Biochemist: The target is the DUF3244 domain-containing protein from Prevotella sp. P3-122: MDIYLHFDRTFTELGGVVRTPPAPISVTQSDHVFTFAEYLAGETIEVVSDDTIVYTSIIGEDGTVVVPDDLTGDFTLVLYVGDKMYSAEVEL

The starting antibody Fv, numbered sequentially along each chain, is: VH: QVQLQESGPGLVKPSQTLSLSCTVSGGSITGSPSFWSWIRQYPGKGLEWIGYILHNGKTKYNPSLKSRITISQHTSENQFSLKLNSVTVADTAVYYCARLKPDLRDRETTAIWGQGTMVTVSS VL: QSVLTQPPSASGSPGQSVTISCTGTSSFDIDDYYVSWYQHHPGKAPKLIISENNKRPSGVPDRFSGSKSGNTASLTVSGLQAEDEAEYYCSSADSTEGLVFGGGTKLTVL

Predicted starting complex, target first:
Amino acid sequence: MDIYLHFDRTFTELGGVVRTPPAPISVTQSDHVFTFAEYLAGETIEVVSDDTIVYTSIIGEDGTVVVPDDLTGDFTLVLYVGDKMYSAEVEL
Amino acid sequence: QVQLQESGPGLVKPSQTLSLSCTVSGGSITGSPSFWSWIRQYPGKGLEWIGYILHNGKTKYNPSLKSRITISQHTSENQFSLKLNSVTVADTAVYYCARLKPDLRDRETTAIWGQGTMVTVSS
Amino acid sequence: QSVLTQPPSASGSPGQSVTISCTGTSSFDIDDYYVSWYQHHPGKAPKLIISENNKRPSGVPDRFSGSKSGNTASLTVSGLQAEDEAEYYCSSADSTEGLVFGGGTKLTVL
């Protein structure tokens, strides 16, 4: 299933670029496995539940992140690329 | 509920380093996405942003002050700190710490400030 | 000097409305950015009263409203009360400058 991480915030507080945000990042989700483009290897992801970071990982060389099986329900997936923050709602 | 409290000396001599801490209670400084910020108000003037440190340790500083600023996390004390080098009387201000929080999942954007601490730079 | 320009003062009588402006520059055009507004009573912590141009955080009375048109944002305080006497700051941000504040407006309630 393809999901799209939308530009959320840079390191600037409360503000983002309103007029021309960066393009969304496409990610494939299969169950608890997220597959990113290989150029994103080494970038950090966070899984957030009710404002709490419940999991964090580095994207693997093959572009994959495996989220623990005991995390179930609705979460926010957050990706950091340079000074940009992207996010989407995901179900695990 | 998250609360912030500034601490540090109220008087600093010119050319010294100003060091302030912000103690956070009611939540972890690394446990949720947050911009842990320092802002000051110079007497008779408006607010000036100094910089922030994100929950993950990444920093951003006001370009006009960047060469003199260090903001650090102290995770075991649940604090973040400001160091401002080579102060002058122009750095006399009320210093605030704040949590500035982005709107994830269409949640309400929040900003929670400390009470402020007065710092005077004088011989 | 701030890249966000506010009038230094504004005034109104109880029950009236007052609008405070916040204008960017040609190089910091706030049409591109979210604007926030802070209320500051001397001796207290600043309080966020408007975020994302026009959203009120929980607990902020609906007599406070925000808008933005082009390079100018506006805070309107309707039904003025004595407690509204305070300093008001607009704020915005971008990836280069970080967080910026306007010069502030002292609102006096007559």

Structural biologist: All structures and binding effects here are computed by a model, not measured.

Biochemist: In CDR-H1, heavy Ser32 rests against target Asp51. What does Ser32Gly do?

Structural biologist: Predicted affinity is lower. Glycine only grazes target Asp51, Thr52 and Ile53, and heavy Pro33 loses contact with Ile53. The added backbone flexibility may loosen this loop.

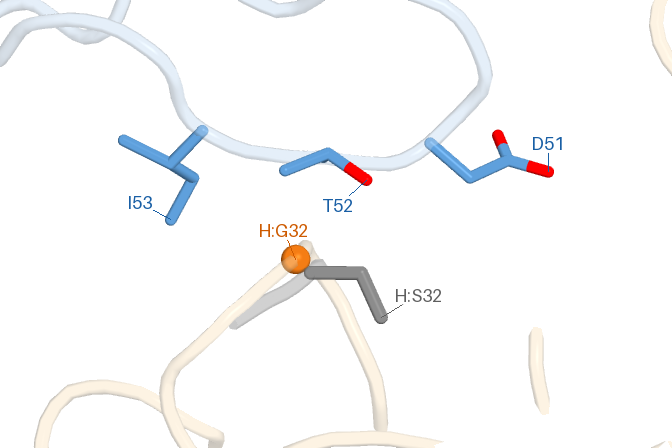
Heavy Ser32Gly near target Asp51, Thr52 and Ile53, with the old side chain gray, the new orange and target residues blue. Only one of the repeated predictions is pictured each time, with dashes for its possible hydrogen bonds; some don't hold up in repeat predictions, and the text doesn't count them.

Biochemist: Heavy His55, in CDR-H2, hydrogen-bonds to target Glu46 and Tyr80 and contacts Ile53. What about His55Arg?

Structural biologist: It is expected to be a much weaker binder, with no reliable pose. Arginine could complement the glutamate's charge, but probably cannot reproduce the compact ring's hydrogen-bond geometry.

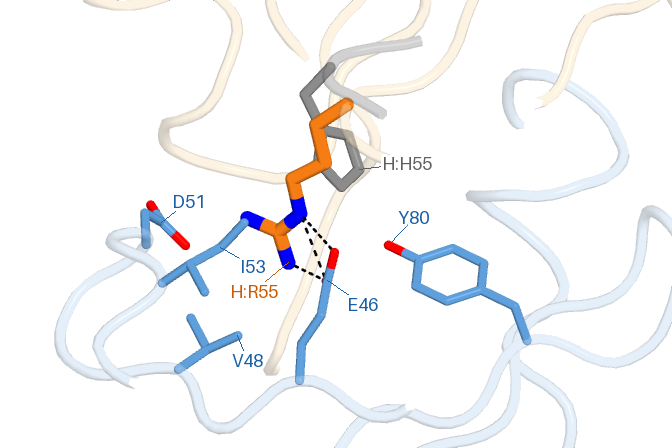
Heavy His55Arg with target Glu46, Ile53 and Tyr80.

Biochemist: In CDR-H3, heavy Lys101 and Arg105 form salt bridges with target Asp51 and Glu89, respectively. And Lys101Tyr/Arg105Tyr?

Structural biologist: The predicted effect is strongly negative, and the model cannot place the antibody confidently. Removing positive charges from an acidic surface is a plausible cause, though neither mutation can be blamed alone.

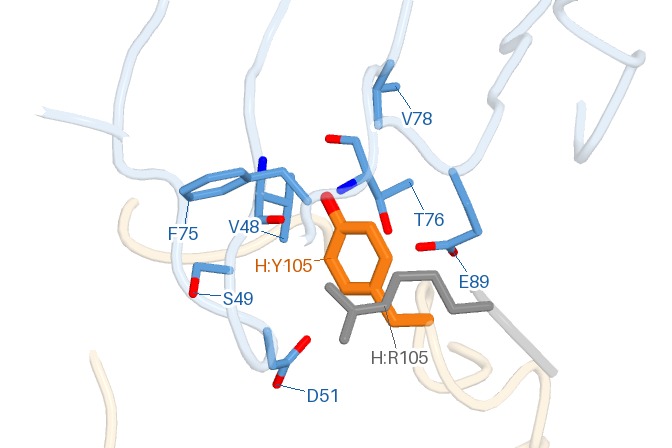
Heavy Arg105Tyr, laid onto the earlier pose, near target Asp51 and Glu89.

Biochemist: Suppose heavy Arg105Lys, at that Glu89 bridge, comes with light Ser95Val, where the CDR-L3 serine skims target Thr12 and Asp83?

Structural biologist: The pair is predicted to be neutral, so the starting design remains the incumbent. Lysine keeps the bridge, and valine meets target Glu13 and Leu14 in a shifted pose. The preserved charge may explain the tolerance; the added contacts bring no evident gain.

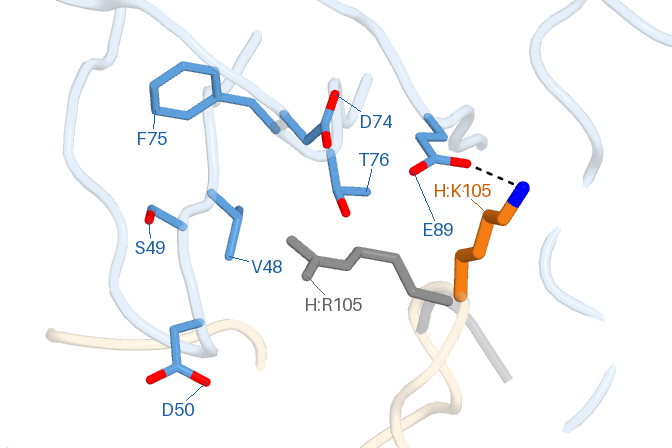
Heavy Arg105Lys with target Asp50, Thr76 and Glu89.

Biochemist: Heavy Pro33 lies against target Val48 and Ile53. How does Pro33Ile fare?

Structural biologist: This design is expected to be a stronger binder and becomes the incumbent. The pose shifts, with isoleucine touching target Ile53, Val78 and Met85, and heavy Asp103 reaching target Thr10. A branched hydrocarbon probably covers these nonpolar strand residues better than proline does.

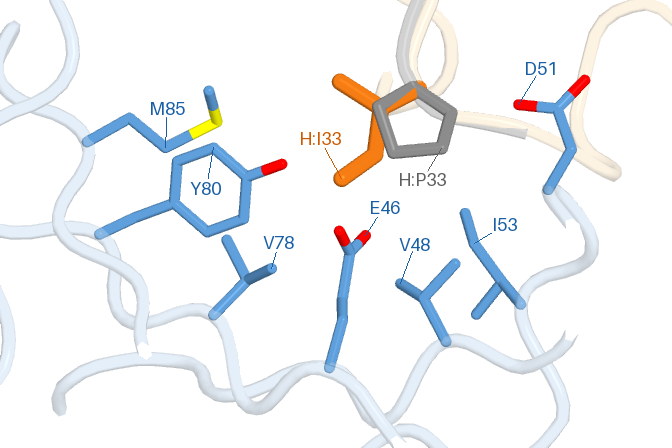
Heavy Pro33Ile among target Val48, Ile53, Val78 and Met85.

Biochemist: Heavy His55 now hydrogen-bonds to target Glu46 and leans on Ile53. What happens with His55Ile?

Structural biologist: Predicted affinity is far lower, and no dependable pose emerges. Isoleucine offers the glutamate no hydrogen bond, which suggests that nonpolar contact alone is insufficient here.

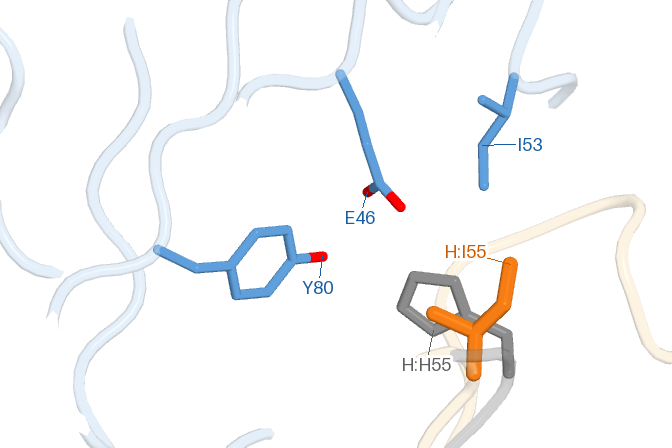
Heavy His55Ile, laid onto the earlier pose, beside target Glu46, Ile53 and Tyr80.

Biochemist: Light Tyr33, in CDR-L1, brushes target Gly16 and Val17. What about Tyr33Gln?

Structural biologist: Predicted affinity is essentially unchanged, and the incumbent stays. Glutamine settles against Val17, so the aromatic ring seems dispensable.

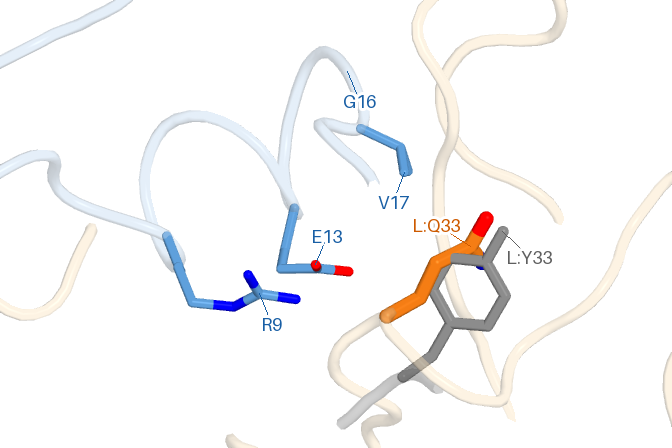
Light Tyr33Gln near target Gly16 and Val17.

Biochemist: Back at heavy Ser32, still against target Asp51, what does Ser32Leu do?

Structural biologist: It is predicted to be deleterious. Leucine contacts target Asp51 and Thr52. Heavy Ile33 gains Val48 and a backbone hydrogen bond to Asp51 but leaves Val78 and Met85, and heavy Lys101 loses its salt bridge. Serine may be the right size to keep its neighbors positioned.

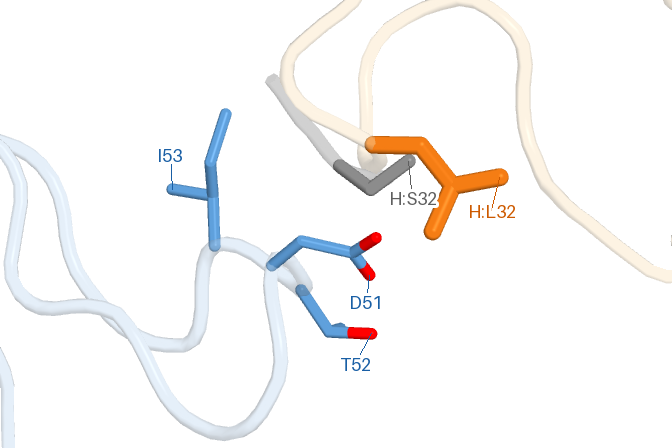
Heavy Ser32Leu beside target Asp51, Thr52 and Ile53.

Biochemist: Heavy Pro102 hardly reaches target Thr10, and light Tyr33 still brushes Gly16 and Val17. What about heavy Pro102Ile with light Tyr33Gly?

Structural biologist: The predicted effect is positive, and both mutations enter the incumbent. Isoleucine sits against Thr10, Phe11 and Leu14 on the target's helix, while glycine just grazes Arg9. Heavy Lys60 also gains a salt bridge to target Asp83. Better nonpolar packing may help, but this design cannot divide the credit.

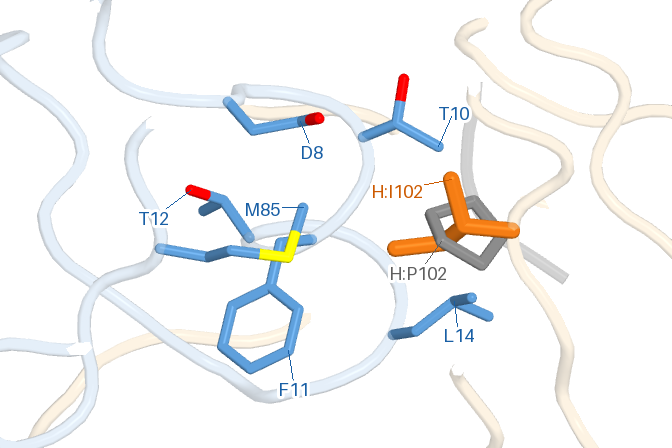
Heavy Pro102Ile with target Thr10, Phe11 and Leu14.

Biochemist: Here heavy His55 hydrogen-bonds to target Glu46 and Tyr80, and heavy Leu104 touches Val48. How does His55Phe/Leu104Met do?

Structural biologist: It is expected to be a far weaker binder, without a trustworthy pose. Phenylalanine lacks histidine's hydrogen-bonding nitrogens. The other His55 replacements make it the likelier cause, but methionine could contribute.

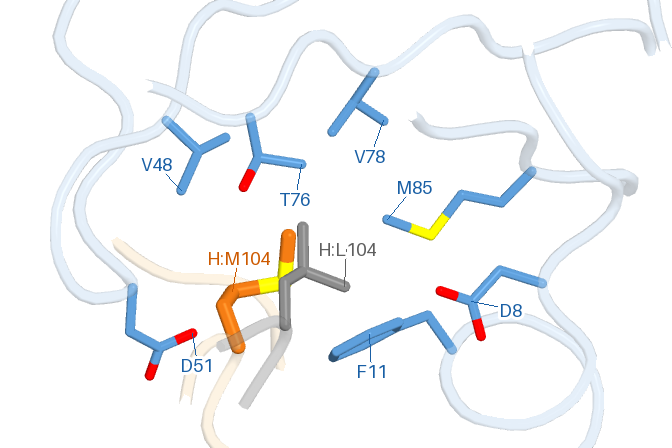
Heavy Leu104Met near target Phe11, Val48 and Val78.

Biochemist: Light Ser36, in CDR-L1, hydrogen-bonds to target Glu13. And Ser36Ala?

Structural biologist: That is predicted to be neutral and is not carried forward. Alanine makes no lasting target contact, so the hydrogen bond apparently contributes little.

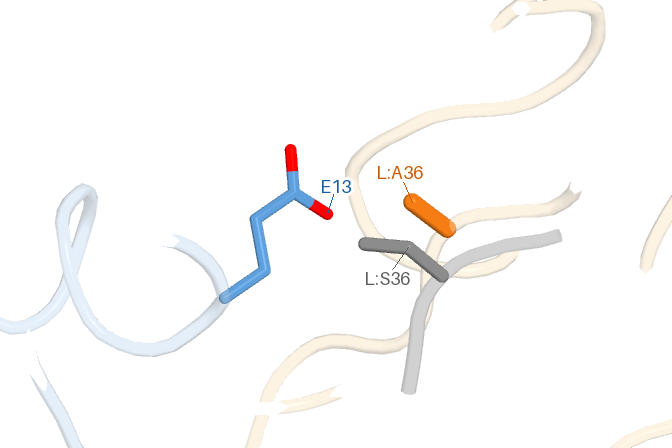
Light Ser36Ala beside target Glu13.

Biochemist: What about light Ser36Lys, replacing the same serine at Glu13?

Structural biologist: Predicted affinity is higher, making this the incumbent. Lysine lies against target Leu14, which heavy Ile102 gives up, and light Tyr34 gains a backbone hydrogen bond with Glu13. Lysine's long hydrocarbon stem may supply useful packing. Its charge could suit the nearby glutamate, though no salt bridge appears.

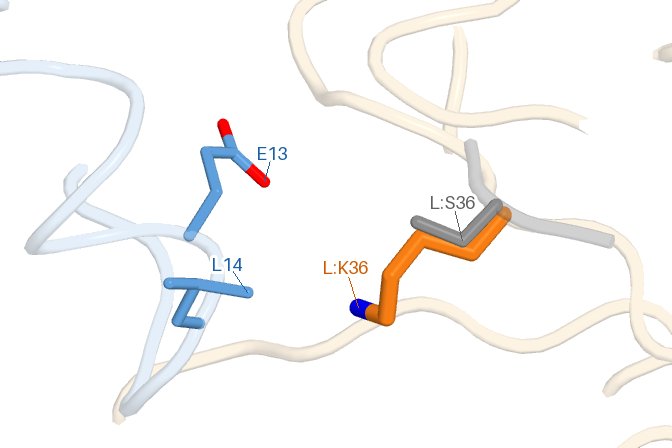
Light Ser36Lys with target Glu13 and Leu14.

Biochemist: Besides that backbone bond, light Tyr34 contacts target Arg9, Thr10 and Glu13. What does Tyr34Glu do?

Structural biologist: The mutation is predicted to be deleterious. Glutamate hydrogen-bonds to Thr10 but sits close to the similarly charged Glu13, and heavy Phe35 loses target Gly15. Repulsion and the loss of the ring's broad surface probably outweigh the new bond.

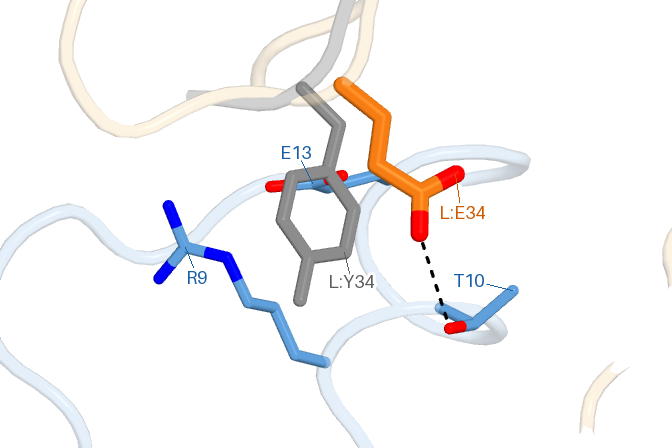
Light Tyr34Glu with target Arg9, Thr10 and Glu13.

Biochemist: Heavy Asp103 sits against target Asp51, acid beside acid. How does Asp103Phe fare?

Structural biologist: Its predicted effect is negative. Phenylalanine reaches target Thr10, Phe11 and Met85, but heavy Phe35 and Tyr52 lose their hold on target Gly15. Accommodating the ring may cost more than relieving the repulsion gains.

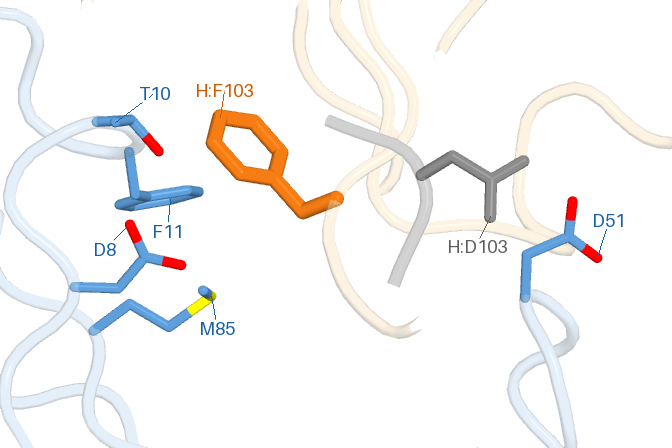
Heavy Asp103Phe among target Thr10, Phe11, Asp51 and Met85.

Biochemist: Heavy Ile102 now rests on target Thr10. What about the reversion Ile102Pro?

Structural biologist: This is expected to be a weaker binder. Proline touches target Phe11, the pose shifts, and heavy Phe35 and Tyr52 again lose Gly15. So isoleucine itself matters in this background, perhaps by keeping the antibody seated on the helix.

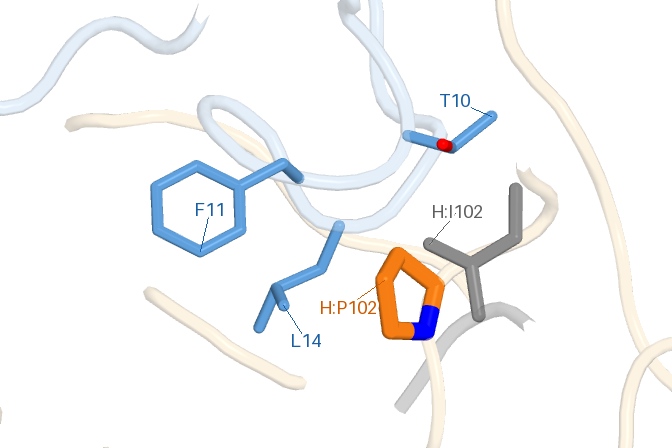
Heavy Ile102Pro with target Thr10, Phe11 and Leu14.

Biochemist: In this incumbent, heavy His55 still engages target Glu46 and Ile53. What does His55Arg do here?

Structural biologist: Predicted affinity is much lower. This time arginine has a modelled pose, forming a salt bridge with Glu46 and touching Ile53, while heavy Leu54 loses target Phe11. Those contacts hardly explain so large a drop; histidine's shape may matter more than charge.

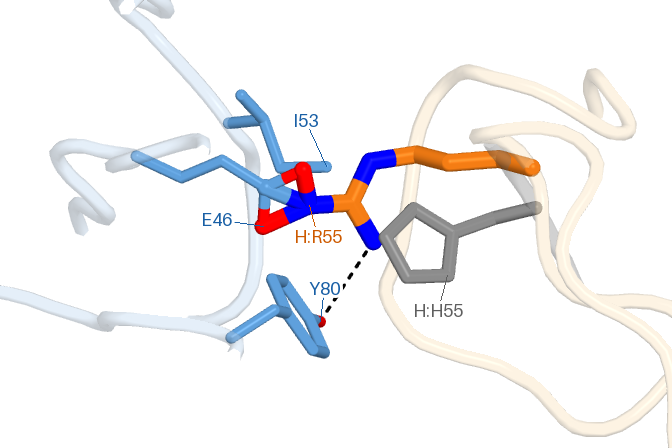
Heavy His55Arg with target Glu46, Ile53 and Tyr80.

Biochemist: Heavy Phe35, in CDR-H1, covers target Phe11, Leu14 and Gly15, while heavy Leu100, in CDR-H3, scarcely meets Leu14. And Phe35Val/Leu100Lys?

Structural biologist: Together they are predicted to be deleterious. Both new residues contact target Glu13, lysine through a salt bridge, but heavy Tyr52 and Lys60 lose their hydrogen bonds to the Gly15 backbone. The bridge probably cannot repay those losses and the missing aromatic packing, though the mutations' separate effects are unknown.

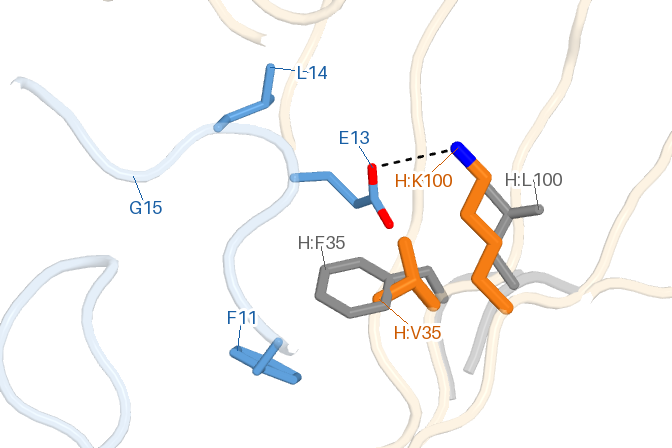
Heavy Phe35Val/Leu100Lys with target Phe11, Glu13, Leu14 and Gly15.

Biochemist: Which design is best overall?

Structural biologist: The incumbent carrying heavy Pro33Ile/Pro102Ile and light Tyr33Gly/Ser36Lys. Its interface is confidently modelled, and its predicted affinity is far higher than the starting design's. Its sequence is: VH: QVQLQESGPGLVKPSQTLSLSCTVSGGSITGSISFWSWIRQYPGKGLEWIGYILHNGKTKYNPSLKSRITISQHTSENQFSLKLNSVTVADTAVYYCARLKIDLRDRETTAIWGQGTMVTVSS VL: QSVLTQPPSASGSPGQSVTISCTGTSSFDIDDGYVKWYQHHPGKAPKLIISENNKRPSGVPDRFSGSKSGNTASLTVSGLQAEDEAEYYCSSADSTEGLVFGGGTKLTVL

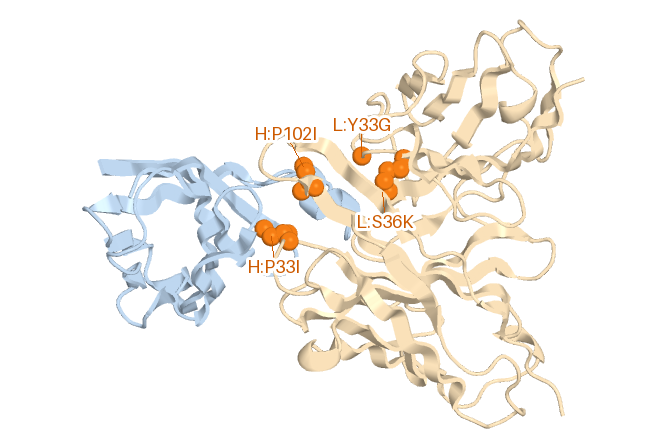
The whole final complex, target pale blue and binder pale orange, with side chains that differ from the start as orange spheres.

Biochemist: What does this target want from a binder?

Structural biologist: The predictions favor nonpolar packing bordered by well-placed polar groups. Heavy Ile33 covers target Phe11, Ile53, Val78 and Met85. Along the target's helix, they favor branched heavy Ile102 at Thr10, aromatic light Tyr34 across Arg9, Thr10 and Glu13, and long light Lys36 at Leu14. Heavy Phe35 and Tyr52 appear to anchor target Gly15, a grip lost in several designs with lower predicted affinity.

Among the polar positions, they favor histidine at heavy 55 facing target Glu46, serine at heavy 32, and probably positive charge at heavy 101 and 105 near target Asp50 and Asp51. Light 33 seems tolerant. They disfavor replacing heavy His55, proline at heavy 33 or 102, an acid at light 34, and bulk at heavy 32 or 103 that gains local contacts while unseating others.